# Reading a nanobody interface on a longin domain protein

The target is a longin domain-containing protein from the Peronosporaceae, and the sequence here may be just one domain of it. The site spans helix and strand, with the loops around them, and mixes hydrophobic and charged side chains.

Target sequence: MSIFYCVVANSHCPLAEHSNGGDKSMNEFAQKLLKKLNLAEDAVESMDFDGKTYSYRVDNEVAYVCVTNAAFGKSSAALFLKHINQLFDNQFGIRGKATKLKLDMNRDFAPTLKKQMVSLERQ

The binder is a nanobody of 117 residues, numbered sequentially rather than by an antibody scheme.

Starting sequence: QVQLAESGGGLVQPGGSLRLSCSASGGSAELFFMGWYRQAPGKQRELVASILLNSSSNTNYADSVKGRFTISRDNVEKRVYLEMNNLKPEDTAVYYCNAETKDDEYWGQGTQVTVSS

Folding the sequences together gives this model.
């Protein structure tokens, strides 16, 4: 498994997520990091913690976070999040920034997250 | 266990400046976040400024202090600074240093900042 967890959030709440073999501690730290991000400033960055890479992208007040193993690579994680950002914007537009309903887009977008995460696995 | 030590508080007139410092020592777990919170009498503790301890040193500010306060860090020592300019009476509070690891958070004892004639 190369991408273990992905979550999309706005300034109010998480909007959609998928876990693909991530453990509880890993997913909780990704959520903790998400709450610390400044969504008013666009960013692309990563942090290595406890043998995993936590990558994030902020674009137009929406945050995209994923957790990968080191072999996946930081550049590949950044490209993955850019692609998720494009898919999310195409599907939800302004609604993604504005909604205050926790996991509002999860039913509609979690399958997309799963598909993209699985398509990048190496076997 | 991480220990935080704040300094730099005091009494200043409106329009003045102060520089707060916070040093982190002890503990073996890596810090990922440091910040300054404040609490005025009768109010809830609020975030003032924060910095992620990643390569970009991403910062965040409360709206009430943007343009007046600047958070920064020392790459060599585990230390953060809060430069406070154009201070106003409403900035009067106890300022607390905060630091977080993956699993735990830590708080300083607080330093009083008083803006008054």
């Amino acid at each position: 498994m190369s991408i273990f967890y992905c979550v999309v959030a706005n300034s109010h709440c998480p909007l959609a997520e998928h876990s693909n073999g991530g453990d509880k501690s890993m997913n909780e730290f990704a959520q903790k990091l998400l709450k610390k991000l400044n969504l008013a400033e666009d960013a692309v960055e990563s942090m290595d913690f406890d043998g995993k890479t936590y990558s994030y992208r902020v674009d137009n007040e929406v945050a995209y976070v994923c957790v990968t193993n080191a072999a996946f690579g930081k550049s590949s994680a950044a490209l993955f999040l850019k692609h998720i950002n494009q898919l999310f914007d195409n599907q939800f537009g302004i609604r993604g920034k504005a909604t205050k309903l926790k996991l509002d887009m999860n039913r509609d977008f979690a399958p997309t997250l799963k598909k993209q995460m699985v398509s990048l696995e190496r076997q | 266990q991480v220990q935080l030590a704040e300094s730099g508080g005091g009494l200043v007139q409106p329009g003045g400046s102060l520089r707060l410092s916070c040093s982190a020592s002890g503990g073996s777990a890596e810090l990922f976040f440091m910040g300054w919170y404040r609490q005025a009498p009768g109010k809830q503790r609020e975030l003032v400024a924060s910095i992620l301890l990643n390569s970009s040193s991403n910062t965040n500010y409360a709206d009430s202090v943007k343009g007046r306060f600047t958070i920064s860090r020392d790459n060599v020592e585990k230390r953060v600074y809060l430069e406070m300019n154009n201070l106003k009476p409403e900035d009067t509070a106890v300022y607390y240093c905060n630091a977080e690891t993956k699993d735990d958070e830590y708080w300083g004892q607080g330093t009083q900042v008083t803006v008054s004639s």

All structures and outcomes here come from computed predictions, and no affinity has been measured. Each round alters the best design so far, called the template, and is judged against it.

## 1. Lys102Met

In CDR3, binder Lys102 forms a salt bridge with target Asp50, hydrogen-bonds to Ser25 and lies against Phe29 and Phe49. What happens with uncharged methionine?

Prediction: Affinity is about the same, and the template stays. Met102 keeps only the Phe29 contact and a backbone hydrogen bond to target Lys32, suggesting that lysine's polar contacts bring little net gain.

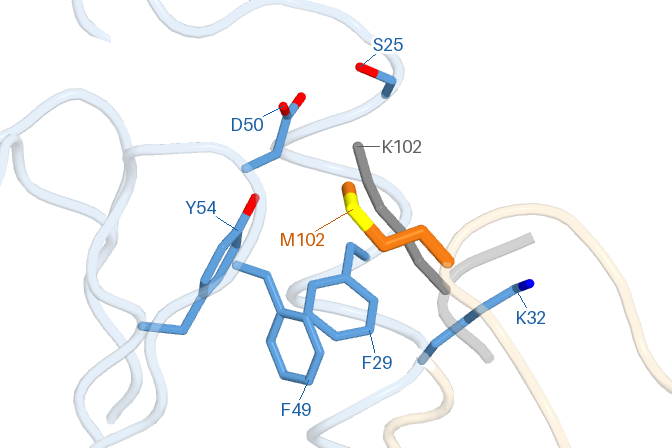
Lys102Met near Ser25, Phe29, Phe49 and Asp50, with the old side chain in gray, the new one in orange and target residues in blue. Here and below, any dashes link polar atoms that lie close in one sampled model; a bond that most other predictions lack is treated as absent in the text.

## 2. Glu30Trp

Glu30, in the binder's CDR1, rests against target Phe49. How does a large aromatic side chain fare there?

Prediction: The variant is predicted to bind more weakly and is dropped. Trp30 still meets Phe49, so the contacts leave the loss unexplained.

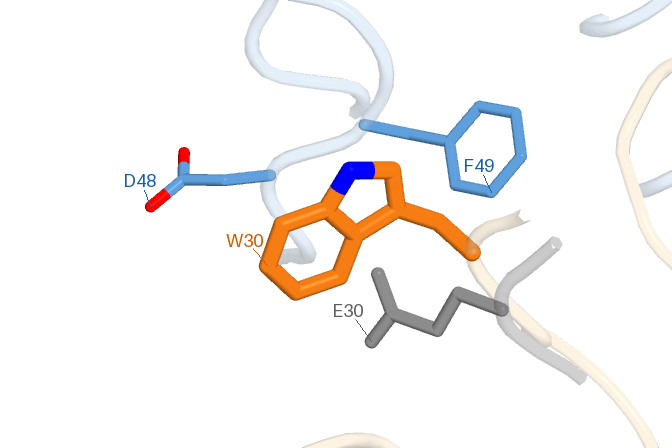
Glu30Trp beside target Asp48 and Phe49.

## 3. Asn58Val, Glu100Gly and Asp103Glu

Binder Asn58, in CDR2, hydrogen-bonds to target Tyr56. In CDR3, Glu100 forms salt bridges with target Lys32 and Lys36, while Asp103 grazes Lys32. What do these changes do together?

Prediction: This variant is far less likely to bind, by the model, which cannot place it reliably. Losing Glu100's charge pairing is a plausible cause, though it is not tested alone. The template stands.

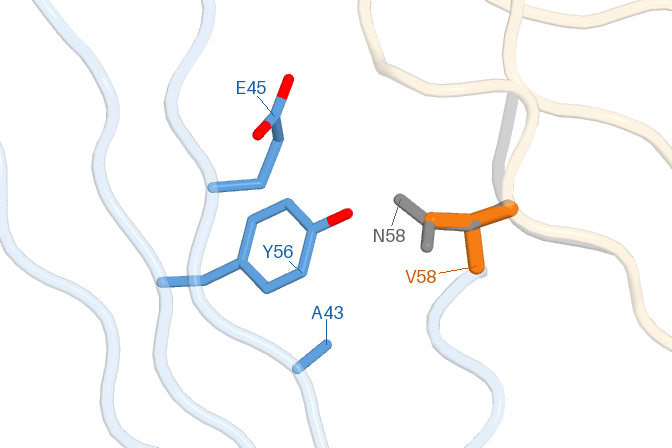
Asn58Val overlaid on the template's pose, near target Ala43, Glu45 and Tyr56.

## 4. Asn58Gln

Glutamine keeps the amide with which binder Asn58 bonds to target Tyr56, but adds a carbon. Does the length matter?

Prediction: The variant is predicted to bind more tightly and becomes the template. Gln58 trades Tyr56 for target Asn38, lying against it and hydrogen-bonding to its backbone. The extra reach probably lets the amide find a better partner. Elsewhere, binder Asp103 now sits near the like charge of target Asp50.

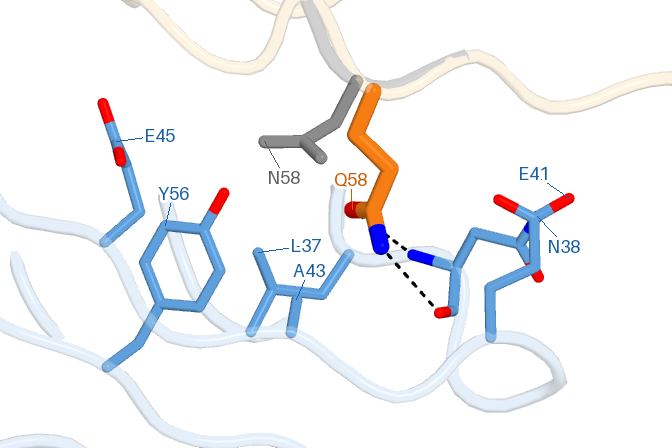
Asn58Gln among target Leu37, Asn38, Glu45 and Tyr56.

## 5. Phe32Leu, Phe33Ser, Asn54Arg and Ser55Val

In CDR1, binder Phe32 nestles among target Phe29, Lys32, Leu33, Lys36, Met47 and Phe49, and Phe33 leans on Lys36. In CDR2, Asn54 touches target Glu45 and Met47 and bonds to Tyr56, while Ser55 hydrogen-bonds to Glu45. What follows from replacing all four?

Prediction: Predicted affinity is lower, and the changes are discarded. Leu32 no longer reaches Leu33 or Lys36, though Ser33 still meets Lys36. Arg54 and Val55 touch Met47, but their predecessors' hydrogen bonds are gone. Thinner packing and lost polar contacts may both contribute.

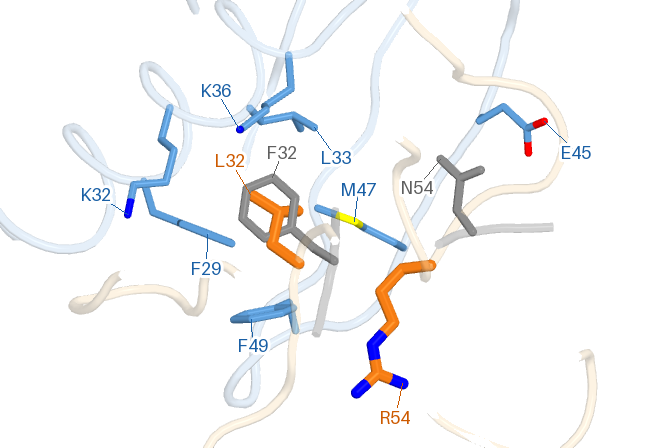
Phe32Leu and Asn54Arg with target Phe29, Leu33, Lys36, Glu45, Met47 and Phe49.

## 6. Glu30Ile, Phe32Ile and Thr59Asn

Binder Glu30 touches target Phe49, Phe32 sits between helix and strand, and the backbone of Thr59 in CDR2 bonds to target Asn38. How does the interface take these replacements?

Prediction: The set is predicted to be severely damaging and is dropped. No dependable binding arrangement emerges. Branched isoleucine may be a poor substitute for Phe32's flat ring, but the other changes could share the blame.

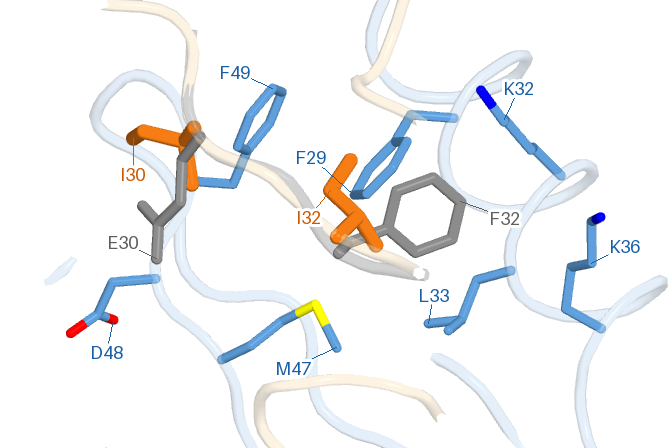
Phe32Ile and Glu30Ile near target Phe29, Leu33, Met47 and Phe49.

## 7. Glu105Asp

Glu105, in the binder's CDR3, has no consistent contact with the target. What does a shorter acid do?

Prediction: The change is predicted to be tolerated, with no clear gain, and is not kept. Asp105 forms a salt bridge with target Lys32. That lysine already pairs with binder Glu100, so another partner may add little.

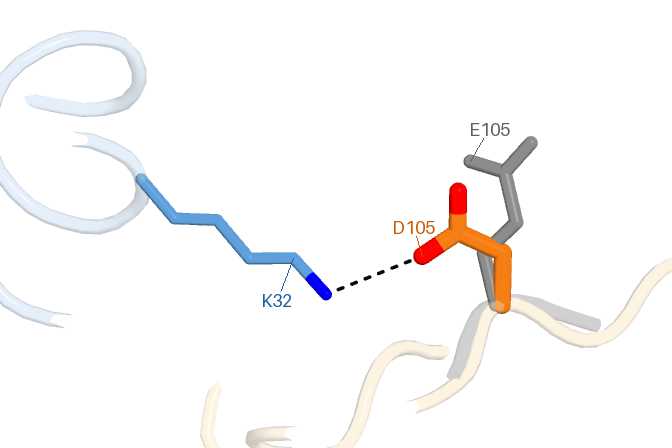
Glu105Asp with target Lys32.

## 8. Phe32His, Leu52Pro and Asp104Tyr

Binder Phe32 lies in its largely hydrophobic patch. Leu52, in CDR2, brushes target Leu33, Lys36, Leu37 and Tyr56, and Asp104, in CDR3, skims Lys32. What comes of changing these three?

Prediction: Binding is much less likely, by the model, and the template remains. The variant's position on the target is uncertain. Histidine is more polar than phenylalanine and proline can distort a strand, so either might be responsible.

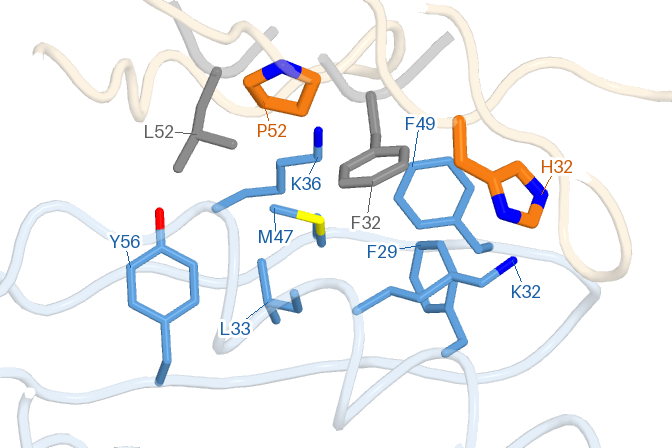
Phe32His and Leu52Pro with target Phe29, Leu33, Lys36, Met47 and Tyr56.

## 9. Asn54Gly, Ser55Arg, Lys102Glu and Asp104Glu

Binder Asn54 touches target Glu45, Met47 and Tyr56, and Ser55 bonds to Glu45. Lys102 pairs with target Asp50, while Asp104 lightly meets Lys32. How does this rearrangement of charge and size play out?

Prediction: The variant is predicted to bind far worse and is set aside. Glu102 puts a negative charge by Asp50, and Arg55 a positive one by target Lys74. Gly54 retains only faint contact, and Glu104 stays marginal. Since neutral methionine is tolerated at 102, repulsion seems a likelier problem there than the missing salt bridge.

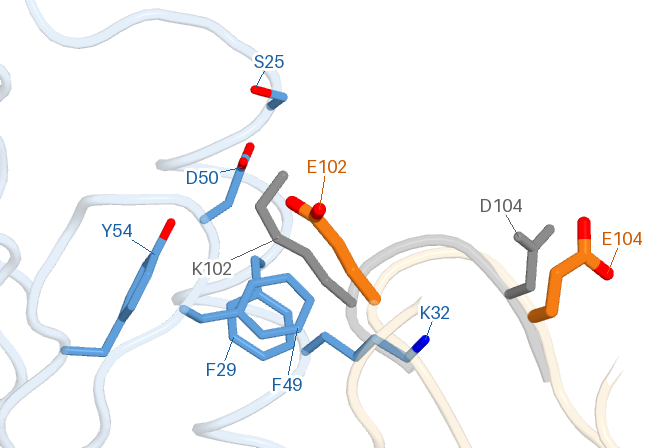
Lys102Glu and Asp104Glu near target Ser25, Phe29, Lys32 and Asp50.

## 10. Phe33Leu, Leu52Val and Asp103Glu

Binder Phe33 rests on target Lys36, Leu52 grazes Leu33 and its neighbours, and Asp103 lies near target Asp50. What is the effect of two smaller hydrophobic residues and a longer acid?

Prediction: Weaker binding is predicted, so the template holds. Leu33 of the binder still meets Lys36, Val52 remains peripheral, and Glu103 keeps the like-charge pairing. Binder Phe32 loses Met47 and Gln58 loses its packing against Asn38. The fit may be looser despite new hydrogen bonds from Gln58 and Asn60.

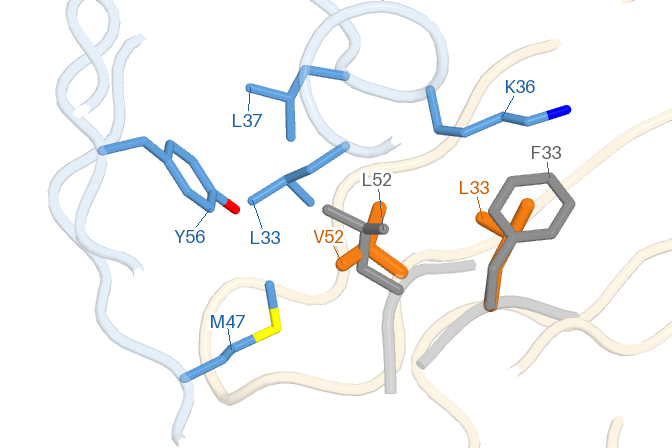
Leu52Val and Phe33Leu beside target Leu33, Lys36, Leu37, Met47 and Tyr56.

## 11. Asn54Ser, Ser55Glu and Asp103Tyr

Binder Asn54 contacts target Glu45, Met47 and Tyr56. Ser55 bonds to Glu45 through both backbone and side chain, and Asp103 faces target Asp50. Where does this combination lead?

Prediction: Predicted affinity is higher, and this becomes the template. Ser54 hydrogen-bonds to Glu45 and touches Met47, while Glu55 keeps the backbone bond. Tyr103 replaces a like-charge encounter with a hydrogen bond to Asp50. That is an appealing explanation, although the credit cannot be divided among the changes.

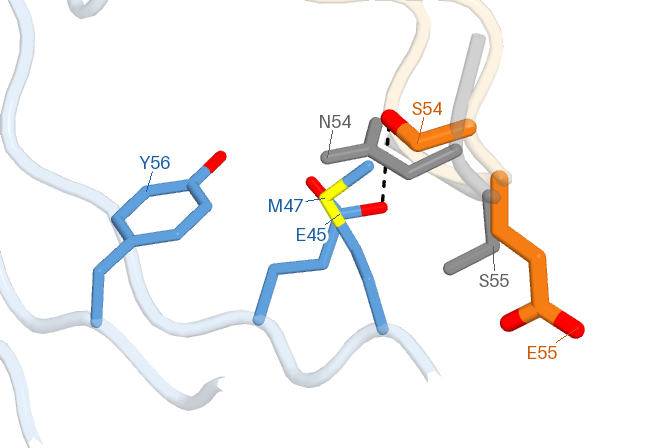
Asn54Ser and Ser55Glu with target Glu45, Met47 and Tyr56.

## 12. Phe32Glu

Binder Phe32 now contacts target Phe29, Lys32, Leu33, Lys36 and Phe49. What does an acid do among these lysines and hydrophobic residues?

Prediction: The variant is predicted to bind far more weakly and is rejected. Glu32 touches only Phe29 and Phe49 and forms no salt bridge. Binder Phe33 picks up Phe29 and Leu33, but CDR2 loses contacts. This lone change suggests that the spot needs hydrophobic bulk, including against the lysines' carbon chains.

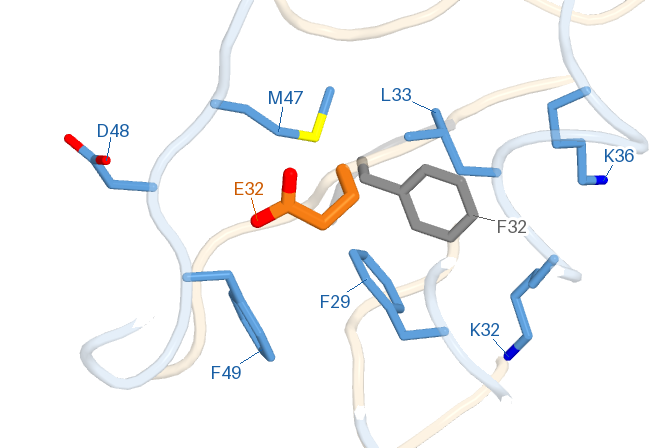
Phe32Glu among target Phe29, Lys32, Leu33, Lys36 and Phe49.

## 13. Phe33Tyr

Binder Phe33 lies along target Lys36. Does adding a hydroxyl make a difference?

Prediction: Affinity is essentially unchanged, as is the template. Tyr33 makes the same contact, and its hydroxyl appears to add nothing.

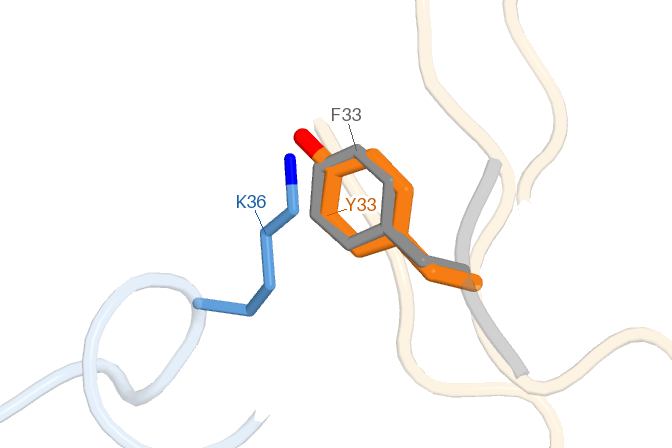
Phe33Tyr beside target Lys36.

## 14. Leu52Phe, Ser54Asn and Tyr103Ile

Binder Leu52 only skims the target, Ser54 bonds to Glu45 and touches Met47, and Tyr103 bonds to Asp50. How do their replacements compare?

Prediction: The variant is predicted to bind about as well and is not adopted. Phe52 settles against target Leu33, Lys36, Leu37 and Met47, and Asn54 bonds to the Ser46 backbone. However, Ile103 gives up the Asp50 bond, and CDR2 loses hydrogen bonds to Glu45 and Asn38. Gains and losses may cancel.

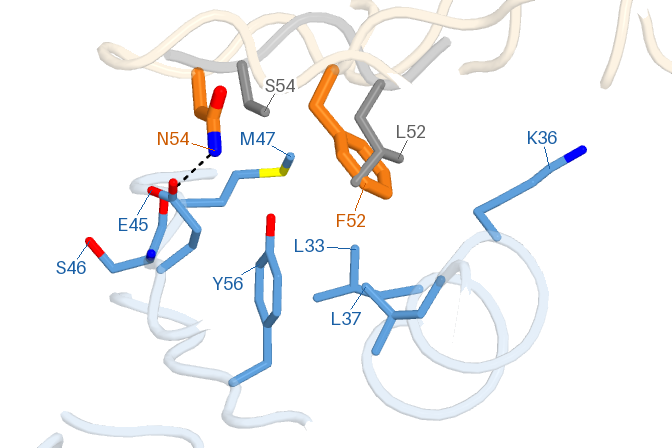
Leu52Phe and Ser54Asn with target Leu33, Lys36, Leu37, Glu45, Ser46 and Met47.

## 15. Phe33Trp, Ser54Tyr and Thr101Glu

Binder Phe33 meets target Lys36, Ser54 bonds to Glu45, and the backbone of Thr101 in CDR3 bonds to target Lys32. What happens when all three grow?

Prediction: Predicted affinity is much lower, and the template stays. Trp33 and Glu101 keep the old contacts. Tyr54 stretches across Glu45, Ser46, Met47 and Phe49, exchanging the Glu45 hydrogen bond for one to the Asp48 backbone. Crowding is possible, but the contacts do not clearly explain so large a drop.

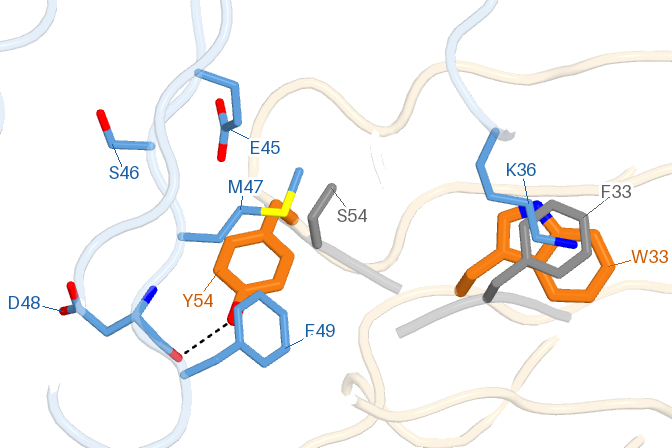
Ser54Tyr and Phe33Trp near target Lys36, Glu45, Met47, Asp48 and Phe49.

## 16. Phe33Tyr, Ser56Leu, Thr101Ser and Lys102Met

Binder Phe33 touches target Lys36, and Ser56 in CDR2 bonds to Glu45 through backbone and side chain. Thr101's backbone bonds to target Lys32, while Lys102 meets Phe29 and Asp50. What is the combined effect?

Prediction: The set is predicted to be advantageous and becomes the template. Tyr33 and Ser101 preserve the old contacts. Leu56 keeps the backbone bond and lies against Glu45. Met102 loses the salt bridge, but touches Ser25 and Phe29 and bonds through its backbone to Lys32. Phe33Tyr and Lys102Met are each neutral alone on earlier templates, so the gain may come from Leu56, Ser101 or the combination.

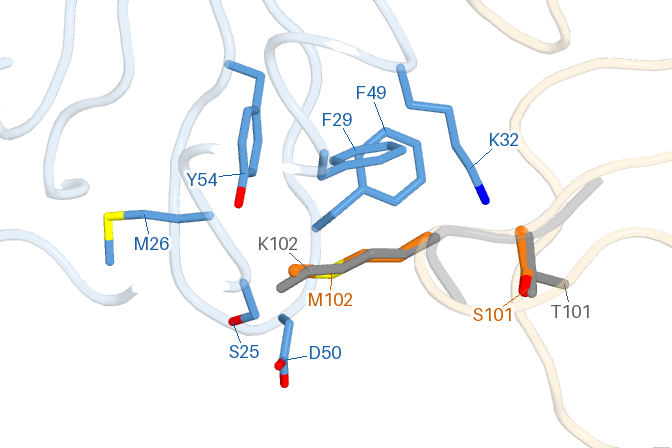
Lys102Met and Thr101Ser with target Ser25, Phe29, Lys32 and Asp50.

## 17. Asn98Ser

Binder Asn98, at the base of CDR3, makes no lasting contact with the target. Does a smaller polar residue matter here?

Prediction: Binding is about equally likely, by the model, and the template is retained. Ser98 also stays clear of the target, which probably explains the indifference.

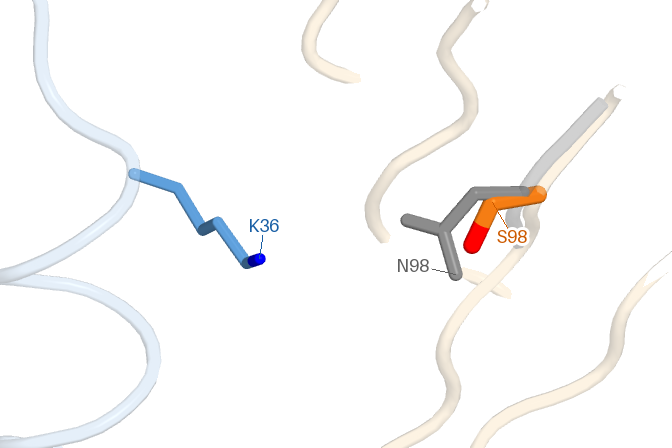
Asn98Ser with target Lys36.

## 18. Leu56His

Binder Leu56 rests against target Glu45 and bonds to it through the backbone. How does histidine compare?

Prediction: The variant is predicted to bind worse and is dropped. His56 keeps the backbone bond but loses the side-chain packing, and new contacts from binder Ser54 and Gln58 do not appear to compensate. Leucine may fit better along glutamate's carbon chain.

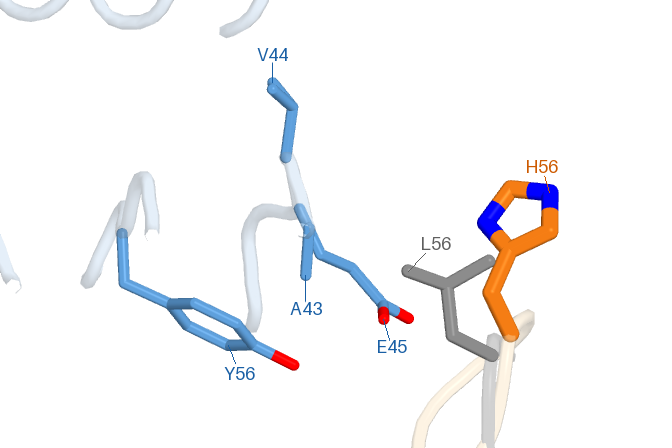
Leu56His near target Ala43, Val44, Glu45 and Tyr56.

## The resulting design

The best design is the template from round 16. It is predicted to bind far better than the start, with a confidently modelled interface. It carries Phe33Tyr, Asn54Ser, Ser55Glu, Ser56Leu, Asn58Gln, Thr101Ser, Lys102Met and Asp103Tyr.

Final sequence: QVQLAESGGGLVQPGGSLRLSCSASGGSAELFYMGWYRQAPGKQRELVASILLSELSQTNYADSVKGRFTISRDNVEKRVYLEMNNLKPEDTAVYYCNAESMYDEYWGQGTQVTVSS

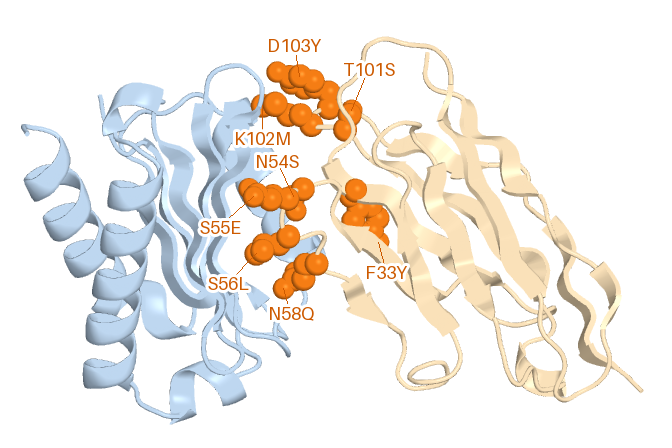
The final complex, with the target in pale blue, the binder in pale orange and side chains that differ from the start as orange spheres.

## What this target wants from a binder

The predictions favor phenylalanine at binder position 32, set against target Phe29, Leu33, Phe49 and the chains of Lys32 and Lys36. Every variant replacing it fares worse, though only glutamate is tested alone. Position 33 accepts phenylalanine or tyrosine beside Lys36.

In CDR2, the favored arrangement holds target Glu45 with a small hydrogen-bonding residue at 54, backbone bonds from 55 and 56, and leucine packing at 56. Glutamine at 58 reaches target Asn38 and is the only improvement traced to a single change.

In CDR3, the favored designs keep Glu100 paired with target Lys32 and Lys36. Position 102 takes lysine or methionine against Phe29, and the best design has a neutral hydrogen-bond donor, Tyr103, facing Asp50.

The predictions argue against glutamate at 32, tryptophan at 30 and histidine at 56. With less certainty, because the evidence comes from combined changes, they also disfavor bulky residues at 54, loss of the acid at 100, and like charges beside target Asp50 or Lys74.